The binder, a nanobody, covered a surface of short helical stretches, strands and loops, where hydrophobic side chains lay among polar and acidic ones. That surface belonged to a Uma2 family endonuclease from Micromonosporaceae. All structures and binding changes here were computed, not measured in the lab.

Target: MVALEEECPDDYDVTQAVEVRINRTRSFIPDVLVTTSTAAAREPSRYEAHEVVLAVEIVSPSTRSIDRVLKPTLYAQAGIPFYWRIEVEDDGLVVHTYKIDAVNEVYLETGRWTKFVDTGEPFPVNLSVDRITPRRR

Starting binder: DVQLVESGGGLVQPGGSLRLSCAASESIASIPQLAWYRQGPGEQRELVAVIVTPRFKQYADSVKGRFTISRDNAKNMVYLLMSNLRPEDTAVYYCNRRSSSPWGQGTQVTVSS

Predicted structure:
């Protein structure tokens, strides 16, 4: 999370633990969000899905199927253009990156990263996966 | 409420080109996704193109290679450049922020010989 914030251009803002309204009756609180700086400057207590650029989820073992299937399905249907799923696997943290297929409203996997997340979307990012590991505090 | 006003439609022959414009009443810098939709006679409104960043654009299969979406945040404008137009591109074209309502009035594009 701090590592993503350090890579984030001034046009975007990285936030934790803010609710995103997906539809009339459903909201989620992604572990990390990226929005535009202009939207974040309003200091909202809740974002609408159309204000979100990237949603990041850290999958816990106890909620695996919900986090792997339900949330990304609903995020894609809400039009959130980028989605990252972070999961502890056999040899450590793995980051799965996705982009939306806006026409079909599904996510397409763009990468599986074990050492560095190296992507140009939503903005140029080169992050060590080790730095994404929760720091002790 | 941001208002989005479409313009630039008209009558054009098959193979022709048009550039549609969408003027926003307020800054679009806070709106990460902007899109063009269209609705043909008796059809449901469909997504035509979406832009998030200058490098992230997506298109419906029916228009890939022929249409180009762009945005100019400084001018509060979204554009759709349409080339090699076909009769099936005949529709009212709408600009929106990838949310539902409200829709603008749209701009009519008619492709006919």
């Amino acid at each position: 999370m701090v590592a993503l914030e350090e890579e984030c251009p001034d046009d975007y803002d990285v936030t934790q633990a803010v609710e995103v309204r997906i539809n009339r009756t459903r909201s989620f609180i992604p572990d990390v969000l990226v929005t535009t700086s202009t939207a974040a400057a309003r200091e909202p207590s809740r974002y609408e899905a159309h204000e979100v650029v990237l949603a990041v989820e850290i999958v816990s073992p106890s909620t695996r199927s919900i986090d792997r299937v339900l949330k990304p399905t609903l995020y894609a249907q809400a039009g959130i253009p980028f989605y990252w799923r972070i999961e502890v696997e056999d040899d450590g943290l793995v980051v799965h990156t996705y982009k939306i297929d806006a026409v079909n409203e599904v996510y397409l996997e763009t990468g599986r990263w074990t050492k560095f997340v190296d992507t140009g979307e939503p903005f140029p990012v080169n992050l060590s996966v080790d730095r994404i590991t929760p720091r002790r505090r | 409420d941001v208002q989005l006003v479409e313009s630039g439609g008209g009558l054009v022959q098959p193979g022709g080109s048009l550039r549609l414009s969408c003027a926003a009443s307020e800054s679009i810098a806070s709106i990460p996704q902007l899109a063009w939709y269209r609705q043909g006679p008796g059809e449901q409104r469909e997504l035509v193109a979406v832009i998030v960043t200058p490098r992230f654009k997506q298109y419906a299969d029916s228009v890939k290679g022929r249409f180009t979406i762009s945005r100019d945040n400084a001018k509060n404008m979204v554009y759709l450049l349409m080339s090699n137009l076909r009769p099936e591109d005949t529709a009212v074209y709408y600009c929106n922020r990838r949310s539902s309502s409200p829709w603008g009035q749209g701009t009519q594009v008619t492709v006919s010989s």

Residues were numbered sequentially along each chain, not by an antibody scheme.

## Mutant 1: S30N, Y59V

Binder Ser30, in CDR1, rested against target Thr38 and Ala39, while Tyr59, in CDR2, only grazed target Val103. In the model, S30N with Y59V appeared to leave the binder worse at binding, so the starting design remained the running best. Asn30 hydrogen-bonded to target Thr38 but lost Ala39, and Val59 stayed peripheral. The lost packing may have mattered, but neither mutation was isolated.

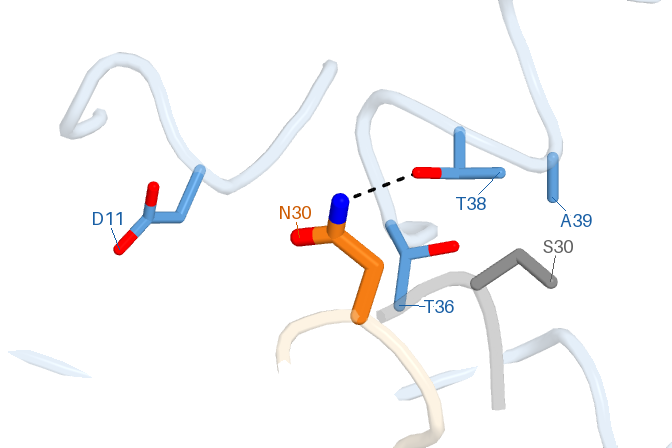
S30N, with the old side chain gray, the new one orange, and target Thr36, Thr38 and Ala39 blue. Each close-up shows one of several predicted models, with close polar atoms joined by dashes; the text goes by what most predictions agree on, which may be fewer bonds.

## Mutant 2: P32V, P54R, S99V

Binder Pro32 (CDR1) lay against target Thr36, His50, Glu51 and Val53, Pro54 (CDR2) had no stable partner, and Ser99 (CDR3) touched target His50. With P32V, P54R and S99V, the binder was predicted to bind more strongly, and this became the running best.

Val32 made a backbone-to-backbone hydrogen bond with target His50 and nestled against that segment and Pro81. Unlike proline, valine has a backbone NH to donate, which plausibly helped. Arg54 formed a salt bridge with target Asp11, and neighbouring binder Thr53 gained a hydrogen bond to target Tyr12. Val99 made only glancing contact.

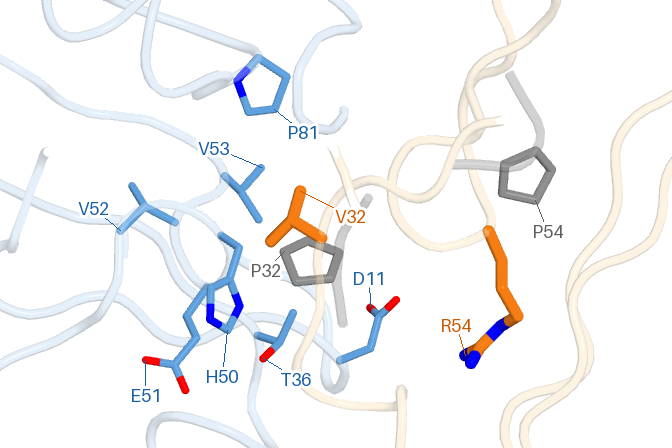
P32V and P54R with target Asp11, His50, Glu51, Val53 and Pro81.

## Mutant 3: S30D, V32P

Binder Ser30 touched target Thr38 and Ala39 and hydrogen-bonded through its backbone to Thr36, while Val32 held the target's His50 backbone. When S30D and V32P were introduced, the predicted complex was far weaker, and both were dropped. No reliable binding arrangement emerged. Proline's inability to donate a backbone hydrogen bond was one possible cause.

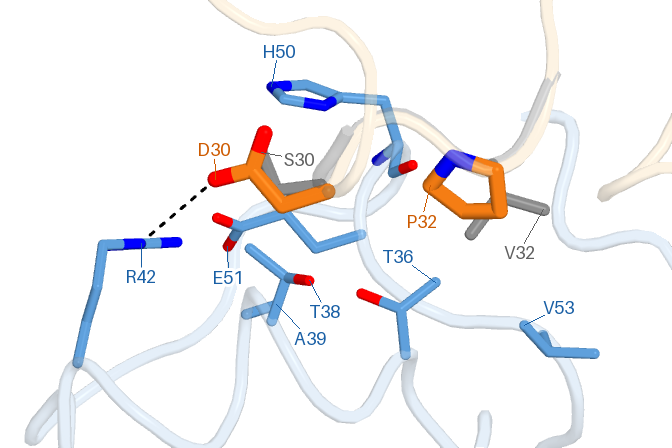
V32P and S30D with target Thr38, Arg42, His50 and Glu51.

## Mutant 4: R98F

Binder Arg98, in CDR3, formed a salt bridge with target Glu105. In the model, R98F appeared to improve binding, and it joined the running best. Phe98 settled against target Gly79, Ile100 and Ala102. Covering this nonpolar patch with a ring probably repaid the loss of the ion pair, which had to compete with water.

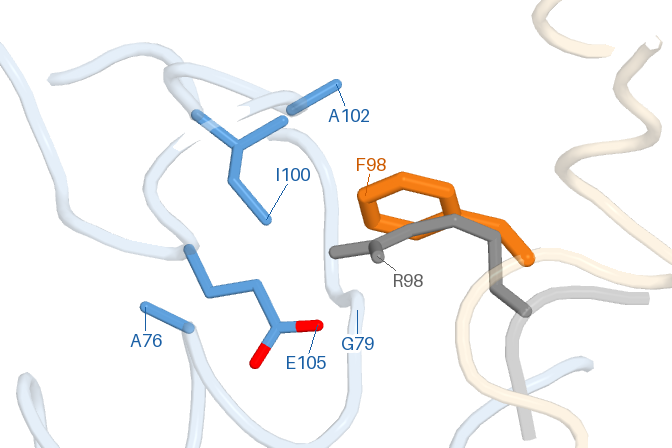
R98F with target Gly79, Ile100, Ala102 and Glu105.

## Mutant 5: F56I

Binder Phe56, in CDR2, leaned on target Phe82, Glu121 and Pro122. Edited by F56I, the binder was expected to bind about as strongly, and the running best kept Phe56. Ile56 reached the same residues, suggesting that hydrophobic bulk served here with or without a ring.

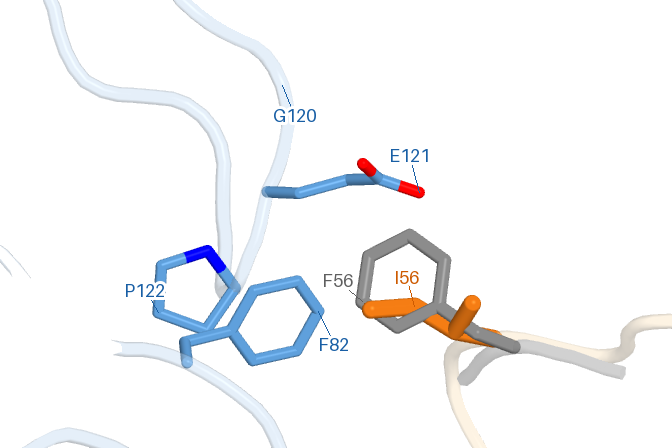
F56I with target Phe82, Glu121 and Pro122.

## Mutant 6: V32F, Q33F, R55M

Binder Val32 fitted against target His50 through Val53 and Pro81. Gln33 hydrogen-bonded to the target's Gly79 backbone and touched Pro81, and Arg55 paired with target Asp11 beside Pro9 and Tyr12. With V32F, Q33F and R55M introduced, the computed complex was much weaker, and none was kept. The model could not place the binder with confidence, so crowding by two adjacent rings and loss of the charge pair remained conjectures.

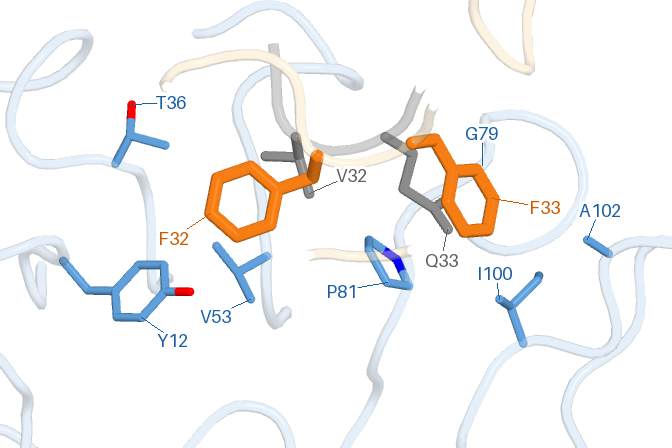
V32F and Q33F with target Val53, Gly79 and Pro81.

## Mutant 7: Q33Y, V52W, R97P

Binder Gln33 bonded to the target's Gly79 backbone and, like binder Val52 in CDR2, touched target Pro81. Arg97, in CDR3, hydrogen-bonded to target His50. In the model, Q33Y, V52W and R97P appeared to leave the binder far worse at binding, and the running best stood.

Tyr33 met target Gly79 and Ala102 without the hydrogen bond, Trp52 spread over target Pro81, Ile100 and Ala102, and Pro97 lost contact. Binder Arg55 also disengaged, ceding target Asp11 to Arg54. The large rings may have displaced the loops, or proline may have distorted CDR3.

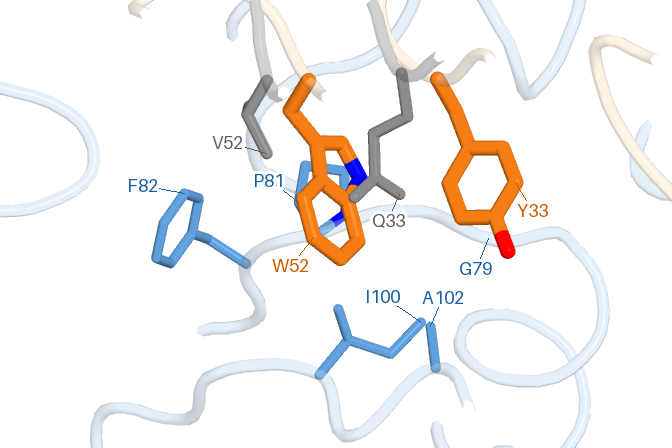
V52W and Q33Y with target Gly79, Pro81, Ile100 and Ala102.

## Mutant 8: Q33A, V52I

Binder Gln33 and Val52 both lay against target Pro81, with Gln33 also bonded to the target's Gly79 backbone. With Q33A and V52I, the binder was predicted to bind more strongly, and both entered the running best.

Ala33 made no lasting contact, while Ile52 stayed on target Pro81. Binder Val50 gained contact with target Ala102, and Arg54 regained its salt bridge to target Asp11. The glutamine's hydrogen bond thus seemed dispensable, and a small residue near a slightly larger aliphatic one may have let CDR2 seat better.

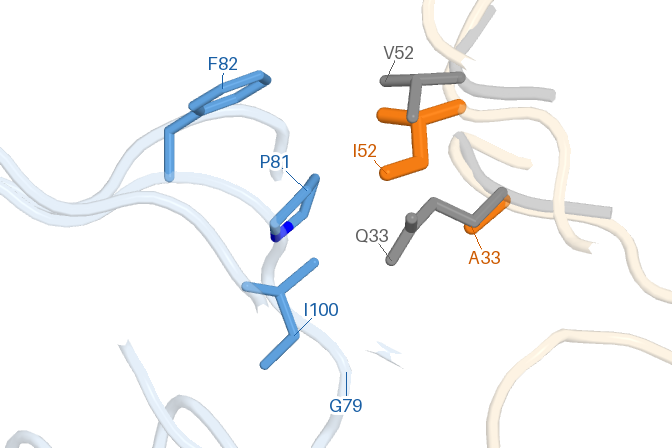
V52I and Q33A with target Gly79, Pro81 and Phe82.

## Mutant 9: S30E, T53Y, Y59Q

Binder Ser30 sat on target Thr38 and Ala39, Thr53 hydrogen-bonded to target Tyr12, and Tyr59 brushed target Val103. When S30E, T53Y and Y59Q were introduced, the modelled complex was far weaker, and the mutant was discarded.

Glu30 paired with target Arg42 but came close to the like charge of Glu51. Tyr53 bonded to the target's Asp11 backbone instead of Tyr12, and Gln59 remained marginal. Repulsion or the tyrosine's bulk may have outweighed the new bonds.

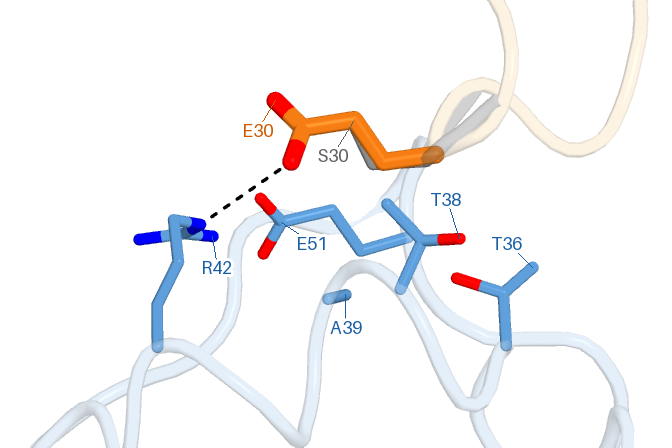
S30E with target Thr38, Ala39, Arg42 and Glu51.

## Mutant 10: S30D, Y59F, R97I

Binder Ser30 contacted target Thr38 and Ala39, Tyr59 skimmed target Val103, and Arg97 both touched and hydrogen-bonded to target His50. In the model, S30D, Y59F and R97I appeared to leave binding about the same, and the running best was unchanged.

Asp30 added hydrogen bonds to target Thr38 and the Ala39 backbone and a salt bridge to Arg42, perhaps offset by nearby Glu51. Ile97 kept only the packing against target His50, and Phe59 lost contact. Tolerance of Asp30 here pointed to V32P as the likelier problem in mutant 3.

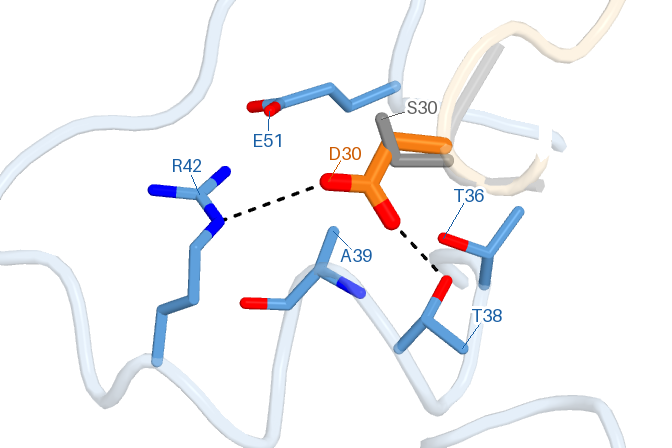
S30D with target Thr38, Ala39, Arg42 and Glu51.

## Mutant 11: V32P, V50E, R54L

Binder Val32 held the target's His50 backbone, Val50 in CDR2 touched target Ala102, and Arg54 paired with target Asp11. Carrying V32P, V50E and R54L, the binder was expected to bind much less strongly, and none was retained.

Pro32 lost the backbone bond, Leu54 found no partner, and binder Gln58 lost its hydrogen bond to the target's Ile100 backbone. A new salt bridge from Glu50 to target Lys99 apparently could not compensate.

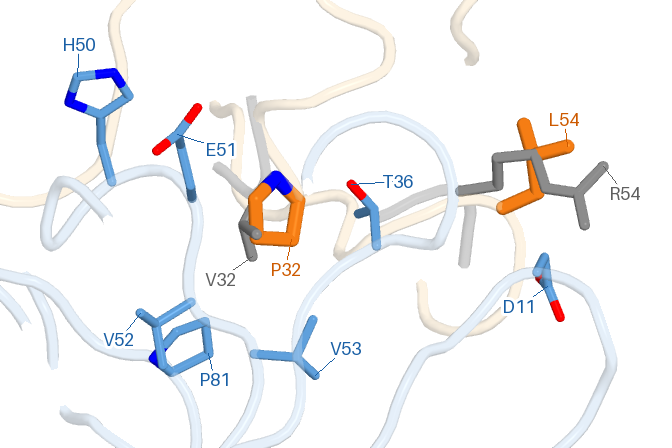
V32P and R54L with target Asp11, His50, Glu51 and Val53.

## Mutant 12: R54K, F56I, F98S

Binder Arg54 paired with target Asp11, Phe56 lay on target Phe82, Glu121 and Pro122, and Phe98 covered target Gly79, Ile100 and Ala102. When R54K, F56I and F98S were introduced, the predicted complex was weaker, and the running best stood.

Lys54 did not hold the salt bridge despite its charge, Ser98 merely grazed target Glu105, and binder Leu47, Val50 and Gln58 lost contacts around target Ile100 and Ala102. Ile56 kept its partners and had been neutral alone, so the other two mutations were the likelier causes.

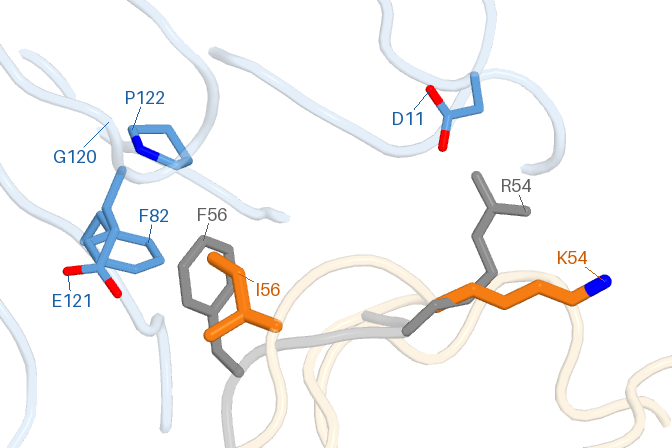
F56I and R54K with target Asp11, Phe82, Glu121 and Pro122.

## Mutant 13: T53H, R54N, V99W

Binder Thr53 and Arg54 engaged target Tyr12 and Asp11 respectively, and Val99 rested on target Ala78 and Gly79. In the model, T53H, R54N and V99W appeared to worsen binding, and they were not carried forward. His53 touched target Asp11 and Tyr12 without a hydrogen bond, Asn54 scarcely reached Asp11, and Trp99 shifted to target Glu105. Losing both polar links plausibly contributed.

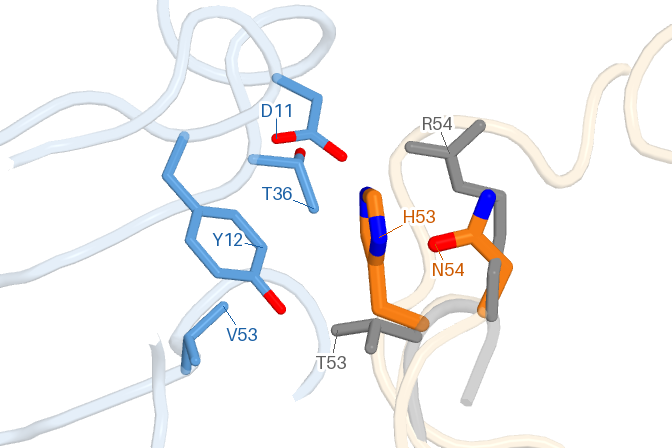
T53H and R54N with target Asp11 and Tyr12.

## Mutant 14: T53L, F56I

Binder Thr53 hydrogen-bonded to target Tyr12, and Phe56 contacted target Phe82, Glu121 and Pro122. With T53L and F56I, the binder was predicted to bind about as strongly, so neither was adopted. Leu53 lay against target Tyr12 and Val53, while Ile56 kept target Phe82 and Glu121. Added hydrophobic contact may have made up for the missing hydrogen bond.

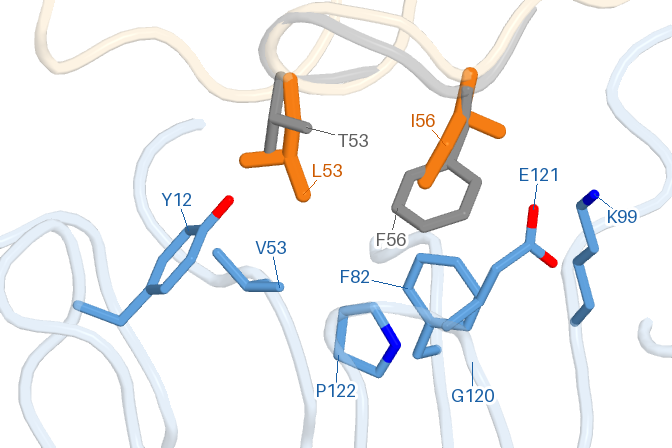
F56I and T53L with target Tyr12, Val53, Phe82 and Glu121.

## Mutant 15: I31N, F98Y

Binder Ile31, in CDR1, lightly touched target His50, and Phe98 covered target Gly79, Ile100 and Ala102. When I31N and F98Y were introduced, the computed complex was far weaker, and both were dropped. No dependable structure emerged to explain this. The added hydroxyl might have suited the nonpolar patch poorly, or Ile31 might have supported the shape of CDR1.

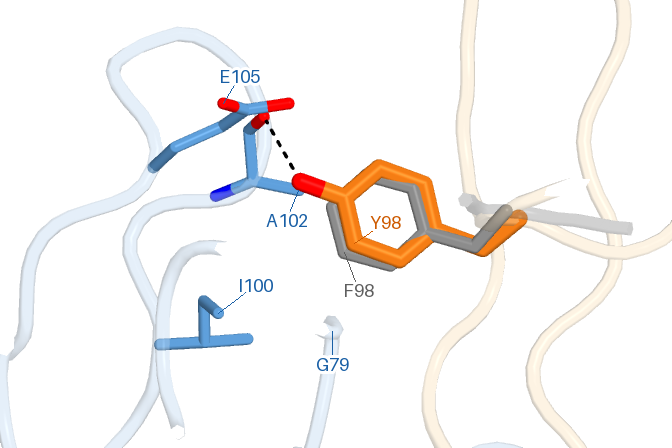
F98Y with target Gly79, Ile100, Ala102 and Glu105.

## The final design

The best design overall was mutant 8, carrying P32V, Q33A, V52I, P54R, R98F and S99V. Its interface was confidently modelled, and its predicted binding was far better than the starting binder's.

Final binder: DVQLVESGGGLVQPGGSLRLSCAASESIASIVALAWYRQGPGEQRELVAVIITRRFKQYADSVKGRFTISRDNAKNMVYLLMSNLRPEDTAVYYCNRFVSSPWGQGTQVTVSS

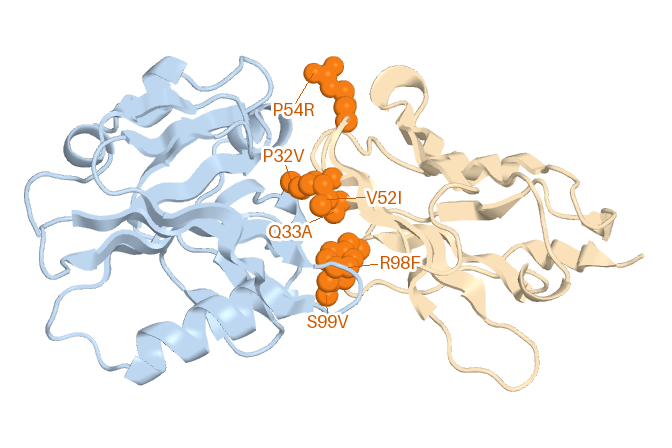
The whole final complex, with the target pale blue, the binder pale orange and side chains that differ from the start as orange spheres.

The predictions favored a binder with valine at 32, pairing backbones with target His50, and phenylalanine at 98, covering target Gly79, Ile100 and Ala102. Only the latter's benefit was isolated. They also favored arginine at 54 facing target Asp11, and a small residue at 33 together with isoleucine at 52 on target Pro81. Binder Leu47, Val50 and Gln58 held the target's Ile100 to Val103 stretch, and Val99 lay on target Ala78 and Gly79. Binder position 56 accepted phenylalanine or isoleucine, and 53 threonine or leucine.

The predictions disfavored combinations that put proline at binder position 32, placed aromatic rings at 32, 33, 52 or 53, or replaced Arg54 or Phe98. Mutants with new salt bridges to target Arg42 or Lys99 brought no predicted gain. Overall, the model preferred closely fitting nonpolar side chains, with the backbone pairing and the link to target Asp11 preserved.